The target was a bacterial nucleotidyltransferase.

Target sequence: MLSKEDIKQVLLEKRTELERFGIKRIGIFGSFVRNEQKPDSDLDIMVEYLPGQKTFQNYMQFAFFLEDTFQRKIDLVTPESISKYIYPYVKKEIEYVSLVA

Starting nanobody, numbered sequentially along the chain: QVQLQESGGGLVQPGGSLRLSCAASGRNFSGYIKSWFRQAPGKEREFVAVAFSSRGSTFYADSVQGRFTVSRDDAKNTVYLQMNSLKPEDTAVYYCAIQGYFSDDDDDLYWGQGTQVTVSS

The predicted pose of the binder on its target:
Amino acid sequence: MLSKEDIKQVLLEKRTELERFGIKRIGIFGSFVRNEQKPDSDLDIMVEYLPGQKTFQNYMQFAFFLEDTFQRKIDLVTPESISKYIYPYVKKEIEYVSLVA
Amino acid sequence: QVQLQESGGGLVQPGGSLRLSCAASGRNFSGYIKSWFRQAPGKEREFVAVAFSSRGSTFYADSVQGRFTVSRDDAKNTVYLQMNSLKPEDTAVYYCAIQGYFSDDDDDLYWGQGTQVTVSS
């Protein structure tokens, strides 16, 4: 079964490609970070963009990459798009993948 | 032209249960984040629960954790809130809200009309 460790490893291996989408940092949250995922669980991802790189094209390209890579629906949000009342709960559990070596 | 209609509110005794529904129309929101908020008289509207996508994660305000359960039926364009072990402090107008996943600073939130929940002995 896909684990948060598997996800982190794949994202790290694809670091160069992800940086071309203007991505600064990627966070995993929800059932995968809680180790409560099922075989059909959606993957909850928060993405942070470098300044000026948050565009719809970069967002959609990353979403498609994630769906193709992990073969499941992806819940892809940015810190700005999630409600400020919800964000603190996500932030408490989020685990980031460092793209900087 | 998007319309959200909550239902299932009412008067209930402490310790009781209610199930709220929010049906959306005018647009399919199966791929959207769905949440519940509430507003008690004289207070600001506060977060209650959120469900990311159909098989995504759920989150709850500390005050309702373990007592309330959010769920969704995307085929019916509907989100639910099961409220158990109700307390007088849960008395409020409950609103559903729907938002997209991509936005700059100002989400396109779609708010429902609200349904009154009153917990009183």

All structures were modelled rather than measured, so every effect on binding described here is a prediction.

The first design combined p.Phe52Leu + p.Phe102Ile. In CDR2, Phe52 had rested against target Phe29, Ile82 and Val90, while Phe102 in CDR3 had lain along target Lys54, Thr55, Phe56 and Tyr59. The design came out behind in the prediction. Leu52 reached only target Phe29 and Asp44, Ile102 kept only Tyr59, and binder Ser103 lost its contacts. The smaller side chains probably covered these surfaces less fully, though their effects could not be separated.

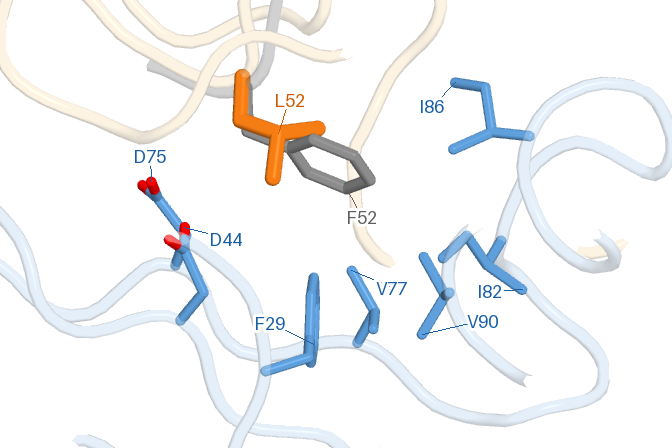
The p.Phe52Leu site with target Phe29, Ile82 and Val90, showing the old side chain in gray, the new one in orange and target residues in blue. Each close-up shows one of several predicted models, with close polar atoms joined by dashes; the description keeps to bonds found in a majority of the models.

In p.Ser57Thr + p.Phe102Arg, the same CDR3 ring was replaced along with a CDR2 serine that had touched target Gly30 and hydrogen-bonded to Asp44 and the Ser31 backbone. Predicted affinity decreased sharply. The model could not place the nanobody reliably, so any cause was conjecture: threonine's branch may have crowded its site, or arginine may have suited an aromatic patch poorly.

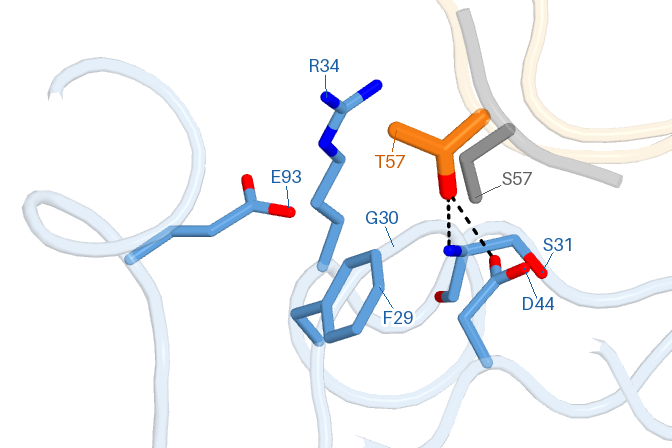
The p.Ser57Thr site with target Gly30, Ser31 and Asp44.

Next, p.Phe52Trp + p.Asp104Ala enlarged the ring facing target Phe29, Ile82 and Val90 and removed a CDR3 acid that had grazed target Lys54. This design was predicted to bind worse. Trp52 gained target Asp75 and Ile86 but lost Ile82, Ala104 made no lasting contact, and binder Ser57 and Ser103 each lost a backbone hydrogen bond. The bulkier ring may have displaced its neighbours, or the lost charge may have mattered.

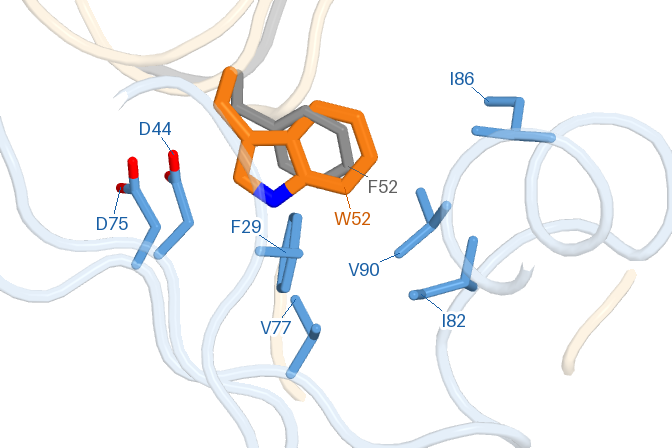
The p.Phe52Trp site with target Phe29, Asp75, Ile82, Ile86 and Val90.

Both mutations in p.Arg55Phe + p.Phe59Trp fell in CDR2. Arg55 had formed a salt bridge with target Asp40 and backbone hydrogen bonds with Asp42, and Phe59 had sat against target Phe29, Tyr89, Val90 and Glu93. By the model, the result was far less likely to bind. No dependable binding geometry emerged. Phenylalanine could not pair with an acidic loop and tryptophan may have been too large, but neither was tested alone.

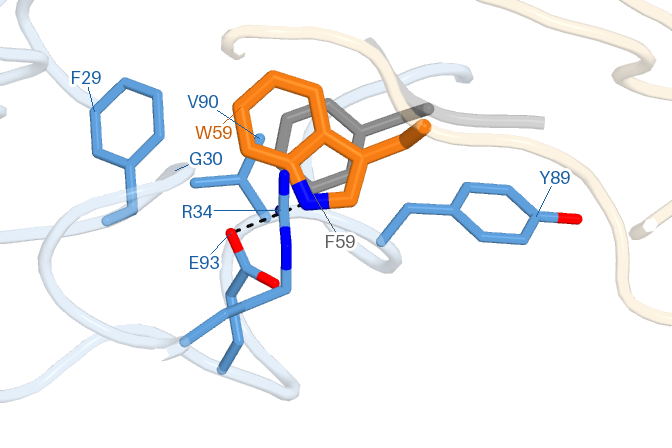
The p.Phe59Trp site with target Phe29, Tyr89, Val90 and Glu93.

The design p.Phe29Leu + p.Ser103Ala altered the nanobody's own Phe29, a CDR1 residue without steady target contact, and a CDR3 serine that had touched target Ser81 and bonded through its backbone to Lys54. It came out ahead in the prediction and became the parent, the design on which further mutations were made. Ala103 kept both interactions, suggesting that the hydroxyl was dispensable, and Leu29 stayed off the interface. Binder Ser57 lost its backbone bond to target Asp44. These contacts did not explain the gain.

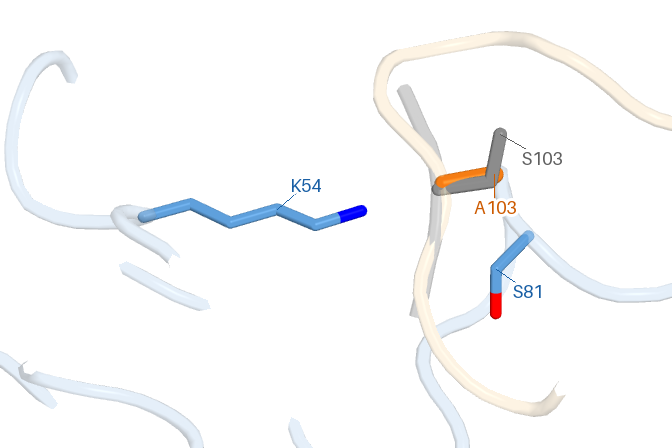
The p.Ser103Ala site with target Lys54 and Ser81.

On this parent, p.Ser57Ala removed the CDR2 hydroxyl that had sat by target Gly30 and bonded to Ser31 and Asp44. Predicted affinity increased, and the mutation was carried forward. Ala57 nestled against target Phe29 and restored the backbone bond to Asp44. Binder Ser53 gained a backbone bond to target Asp75, while Gly56 lost one to Asp42. A small nonpolar side chain probably let the loop settle closely without burying a polar group.

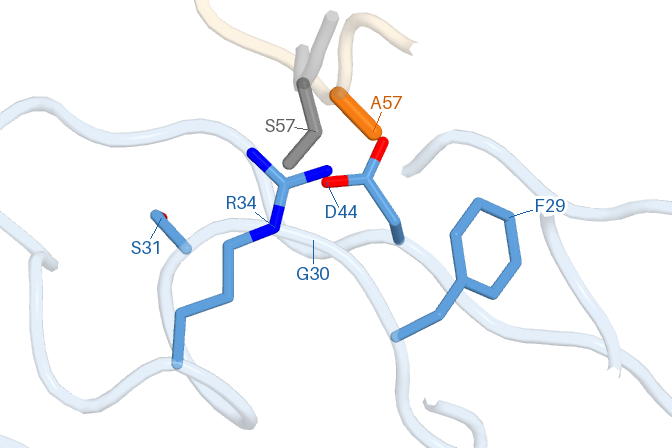
The p.Ser57Ala site with target Phe29, Gly30, Ser31 and Asp44.

The mutation p.Lys34Ser shortened a CDR1 residue that had made no persistent contact with the target. Predicted binding was essentially unchanged, and the parent was retained. Ser34 also stayed clear of the target. Binder Phe52 gained target Val77 and Ile86 while Ser53 lost its backbone bond to Asp75, shifts that may have offset each other.

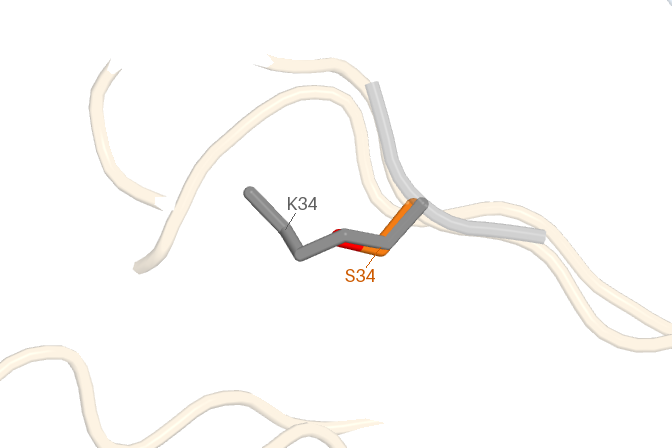
The p.Lys34Ser site, with no target residue close enough to be drawn.

With p.Phe52Thr, a small polar residue replaced the CDR2 ring that had touched target Phe29, Asp75, Ile82 and Val90. The design fell far behind in the prediction. Thr52 hydrogen-bonded to target Asp44 and Asp75 but abandoned the hydrophobic residues. Because this mutation stood alone, it gave the clearest evidence that new polar bonds could not substitute for nonpolar burial here.

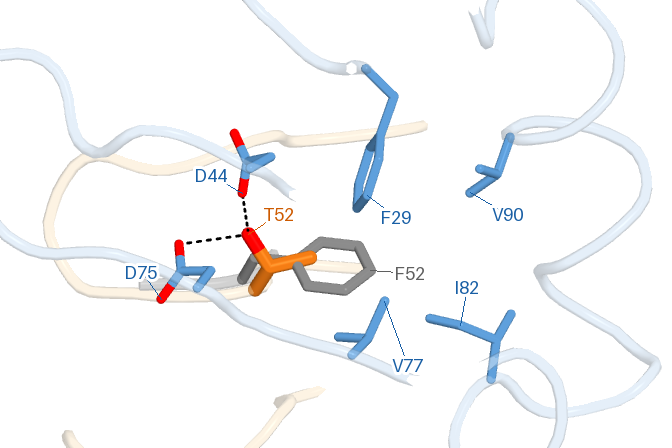
The p.Phe52Thr site with target Phe29, Asp44, Asp75, Ile82 and Val90.

The CDR1 serine returned in p.Lys34Ser + p.Gln99Lys, alongside a change to a CDR3 glutamine that had bonded to the backbone of target Ser81 and Ser83. The pair was predicted to bind better and became the parent. Lys99 lay against target Ser81 and bonded to the Glu80 backbone. Binder Ile33 now reached target Val77 and Ile82, and Phe52 reached Val77. Since p.Lys34Ser alone had been neutral, Lys99 probably drove the gain, perhaps helped by the loss of the other lysine.

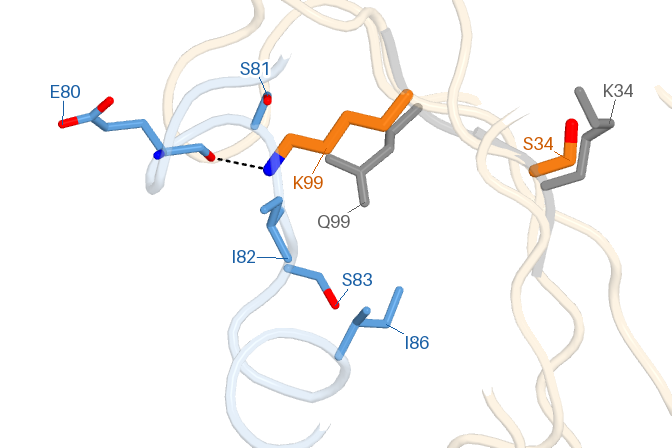
The p.Gln99Lys + p.Lys34Ser sites with target Glu80, Ser81, Ile82 and Ser83.

In CDR2, p.Ala57Arg + p.Phe59Tyr changed the alanine beside target Phe29 and Asp44 and the ring against target Phe29, Tyr89, Val90 and Glu93. Predicted affinity decreased. Arg57 formed a salt bridge with target Glu93 but approached the like-charged Arg34, which lost its bond to the backbone of binder Thr58. Tyr59 bonded to Glu93 and left Phe29. Repulsion and crowding may have outweighed the added polar interactions.

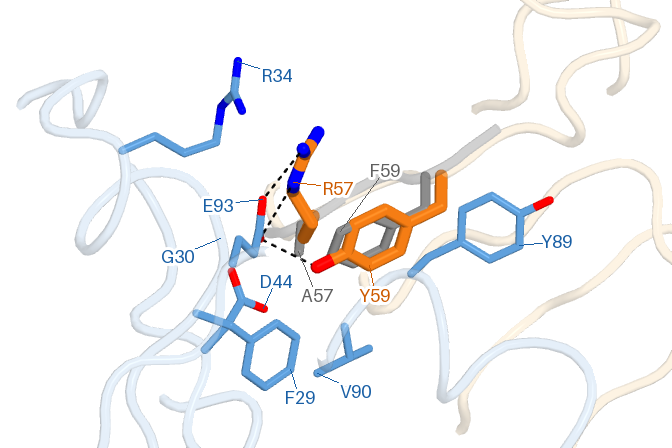
The p.Ala57Arg + p.Phe59Tyr sites with target Phe29, Arg34, Asp44 and Glu93.

Two rings grew in p.Phe52Trp + p.Tyr101Trp. Phe52 had covered target Phe29, Val77, Ile82, Ile86 and Val90, while Tyr101 in CDR3 had lain along target Asp75 to Val77, bonding to Asp75 and, by its backbone, Ser81. The model made this design much less likely to bind. Trp52 kept its partners and added Asp75, whereas Trp101 lost the Asp75 hydrogen bond and gained a backbone bond with target Thr78. Binder Ile33, Arg55 and Thr58 all lost contacts, suggesting that the extra bulk disturbed the surrounding fit.

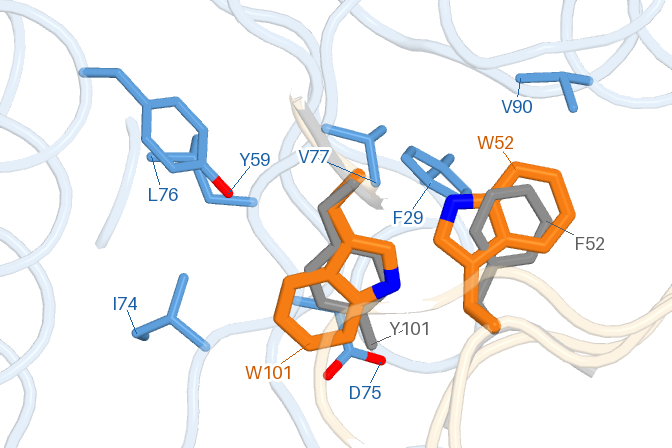
The p.Tyr101Trp + p.Phe52Trp sites with target Phe29, Asp75, Leu76, Val77 and Val90.

The design p.Ser53Asn + p.Gly100Arg replaced a CDR2 serine bonded to target Asp42 and Asp75 and a CDR3 glycine that had brushed target Ser81. It came out behind the parent in the prediction. Asn53 kept both bonds and Arg100 still only skimmed Ser81, while binder Arg55 lost some contact with Asp42. The contacts offered little explanation, although the loop may have needed glycine's flexibility.

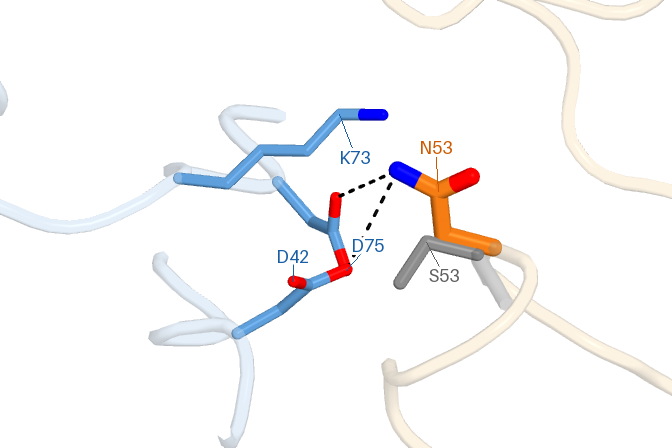
The p.Ser53Asn site with target Asp42, Lys73 and Asp75.

An acid took the place of the CDR2 ring facing target Phe29, Tyr89, Val90 and Glu93 in p.Phe59Asp. Binding was predicted to be worse. Asp59 rested only against Tyr89 and sat near the negative Glu93, so charge repulsion probably compounded the loss of hydrophobic cover.

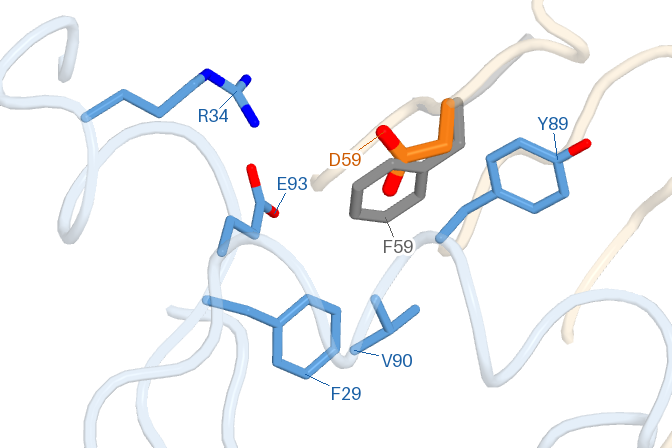
The p.Phe59Asp site with target Phe29, Tyr89, Val90 and Glu93.

Two positive charges were removed by p.Arg55Asn + p.Lys99Gly, the CDR2 arginine paired with target Asp40 and the CDR3 lysine beside target Glu80 and Ser81. Predicted affinity decreased. Asn55 kept the backbone bond with target Asp42 but not the salt bridge, Gly99 lost touch with the target, and binder Ile33 left target Val77 and Ile82. Either loss could have accounted for the decline.

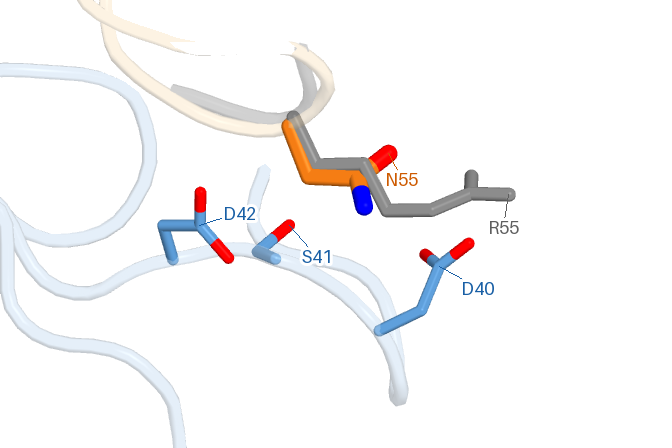
The p.Arg55Asn site with target Asp40, Ser41 and Asp42.

In p.Gly56Ala + p.Ala57Asp, adjacent CDR2 residues changed. Gly56 had lightly touched target Asp42, Asp44 and Asp75, and Ala57 had met target Phe29 and Asp44. The design was predicted to bind far worse. Asp57 formed a salt bridge with target Arg34 but lay close to Asp44 and Asp75, and Ala56 merely grazed Arg34. Repulsion among the acids was a likely cause, possibly with strain from replacing the glycine.

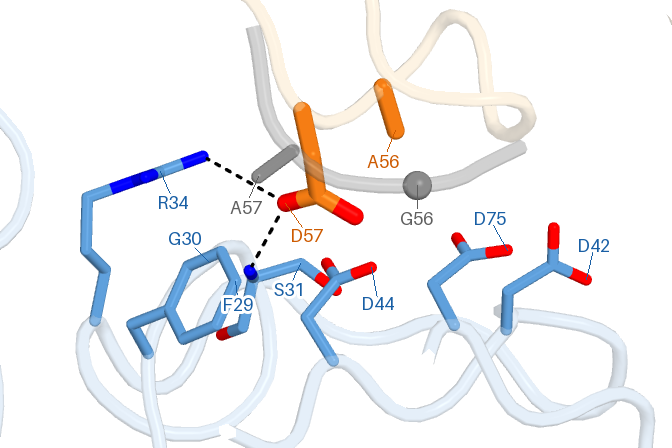
The p.Ala57Asp + p.Gly56Ala sites with target Arg34, Asp42, Asp44 and Asp75.

The mutation p.Phe59Leu put an aliphatic side chain in place of the CDR2 ring against target Phe29, Tyr89, Val90 and Glu93. It came out about level in the prediction, and the parent was kept. Leu59 held only Tyr89 and Val90, while binder Asp62 gained a salt bridge with target Lys92. Hydrophobic character seemed to matter more here than aromaticity.

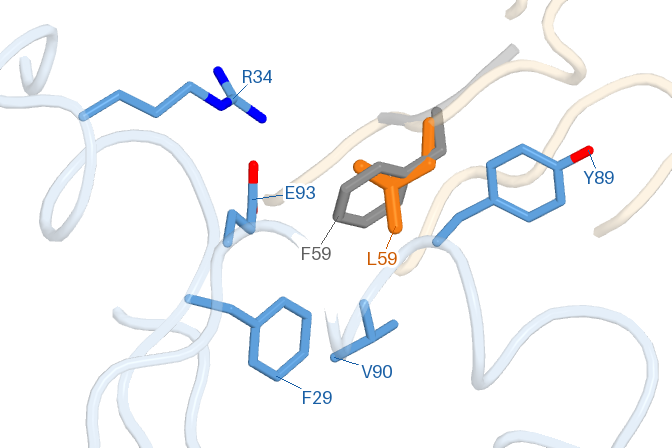
The p.Phe59Leu site with target Phe29, Tyr89, Val90 and Glu93.

In CDR3, p.Asp105Ser + p.Leu109Met changed an aspartate that had skimmed target Glu80 and a leucine without regular target contact. Predicted affinity stayed about the same, and neither mutation was adopted. Ser105 remained marginal, Met109 and binder Asp106 reached target Ser83, and Asp106 bonded to the target Lys84 backbone. These peripheral contacts apparently added little.

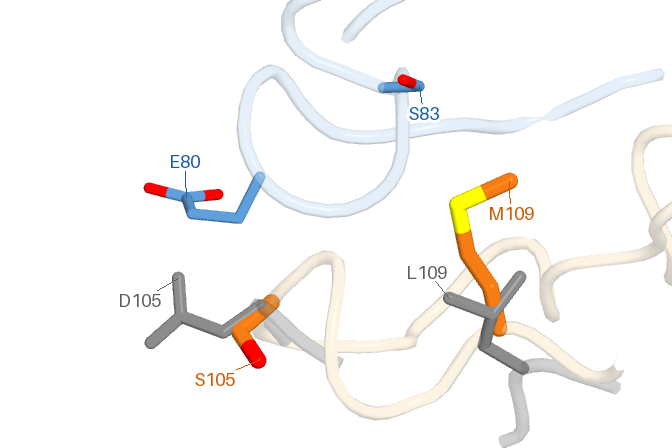
The p.Asp105Ser + p.Leu109Met sites with target Glu80 and Ser83.

The best design overall carried p.Phe29Leu + p.Lys34Ser + p.Ser57Ala + p.Gln99Lys + p.Ser103Ala. It was predicted to bind far better than the starting nanobody, and its interface was modelled with confidence.

Final sequence: QVQLQESGGGLVQPGGSLRLSCAASGRNLSGYISSWFRQAPGKEREFVAVAFSSRGATFYADSVQGRFTVSRDDAKNTVYLQMNSLKPEDTAVYYCAIKGYFADDDDDLYWGQGTQVTVSS

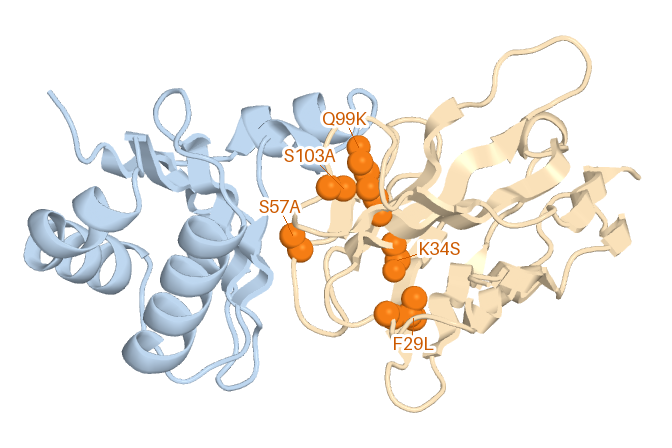
The final complex, with the target in pale blue, the binder in pale orange and side chains that differ from the start as orange spheres.

Taken together, the predictions favored close hydrophobic cover of the target surface formed by Phe29, Val77, Ile82, Ile86, Tyr89 and Val90. On the binder this meant phenylalanine at 52 and phenylalanine or leucine at 59, supported by Ile33, Phe47 and Val50, with Phe37 against target Tyr85. The target's aspartates at 40, 42, 44 and 75 were best met by binder Arg55, the hydroxyls of Ser53 and Tyr101, and the backbone of a small alanine at 57. In CDR3, the model favored Lys99 beside target Glu80 and Ser81, and Phe102 along target Lys54 to Tyr59. It disfavored threonine at 52 and aspartate at 59. On the weaker evidence of paired mutations, it also disfavored tryptophan at 52, 59 or 101, larger or charged residues at 57, and replacement of Arg55, Phe102 or the glycines at 56 and 100. New hydrogen bonds and salt bridges did not improve predicted binding when they displaced hydrophobic contacts or brought like charges together.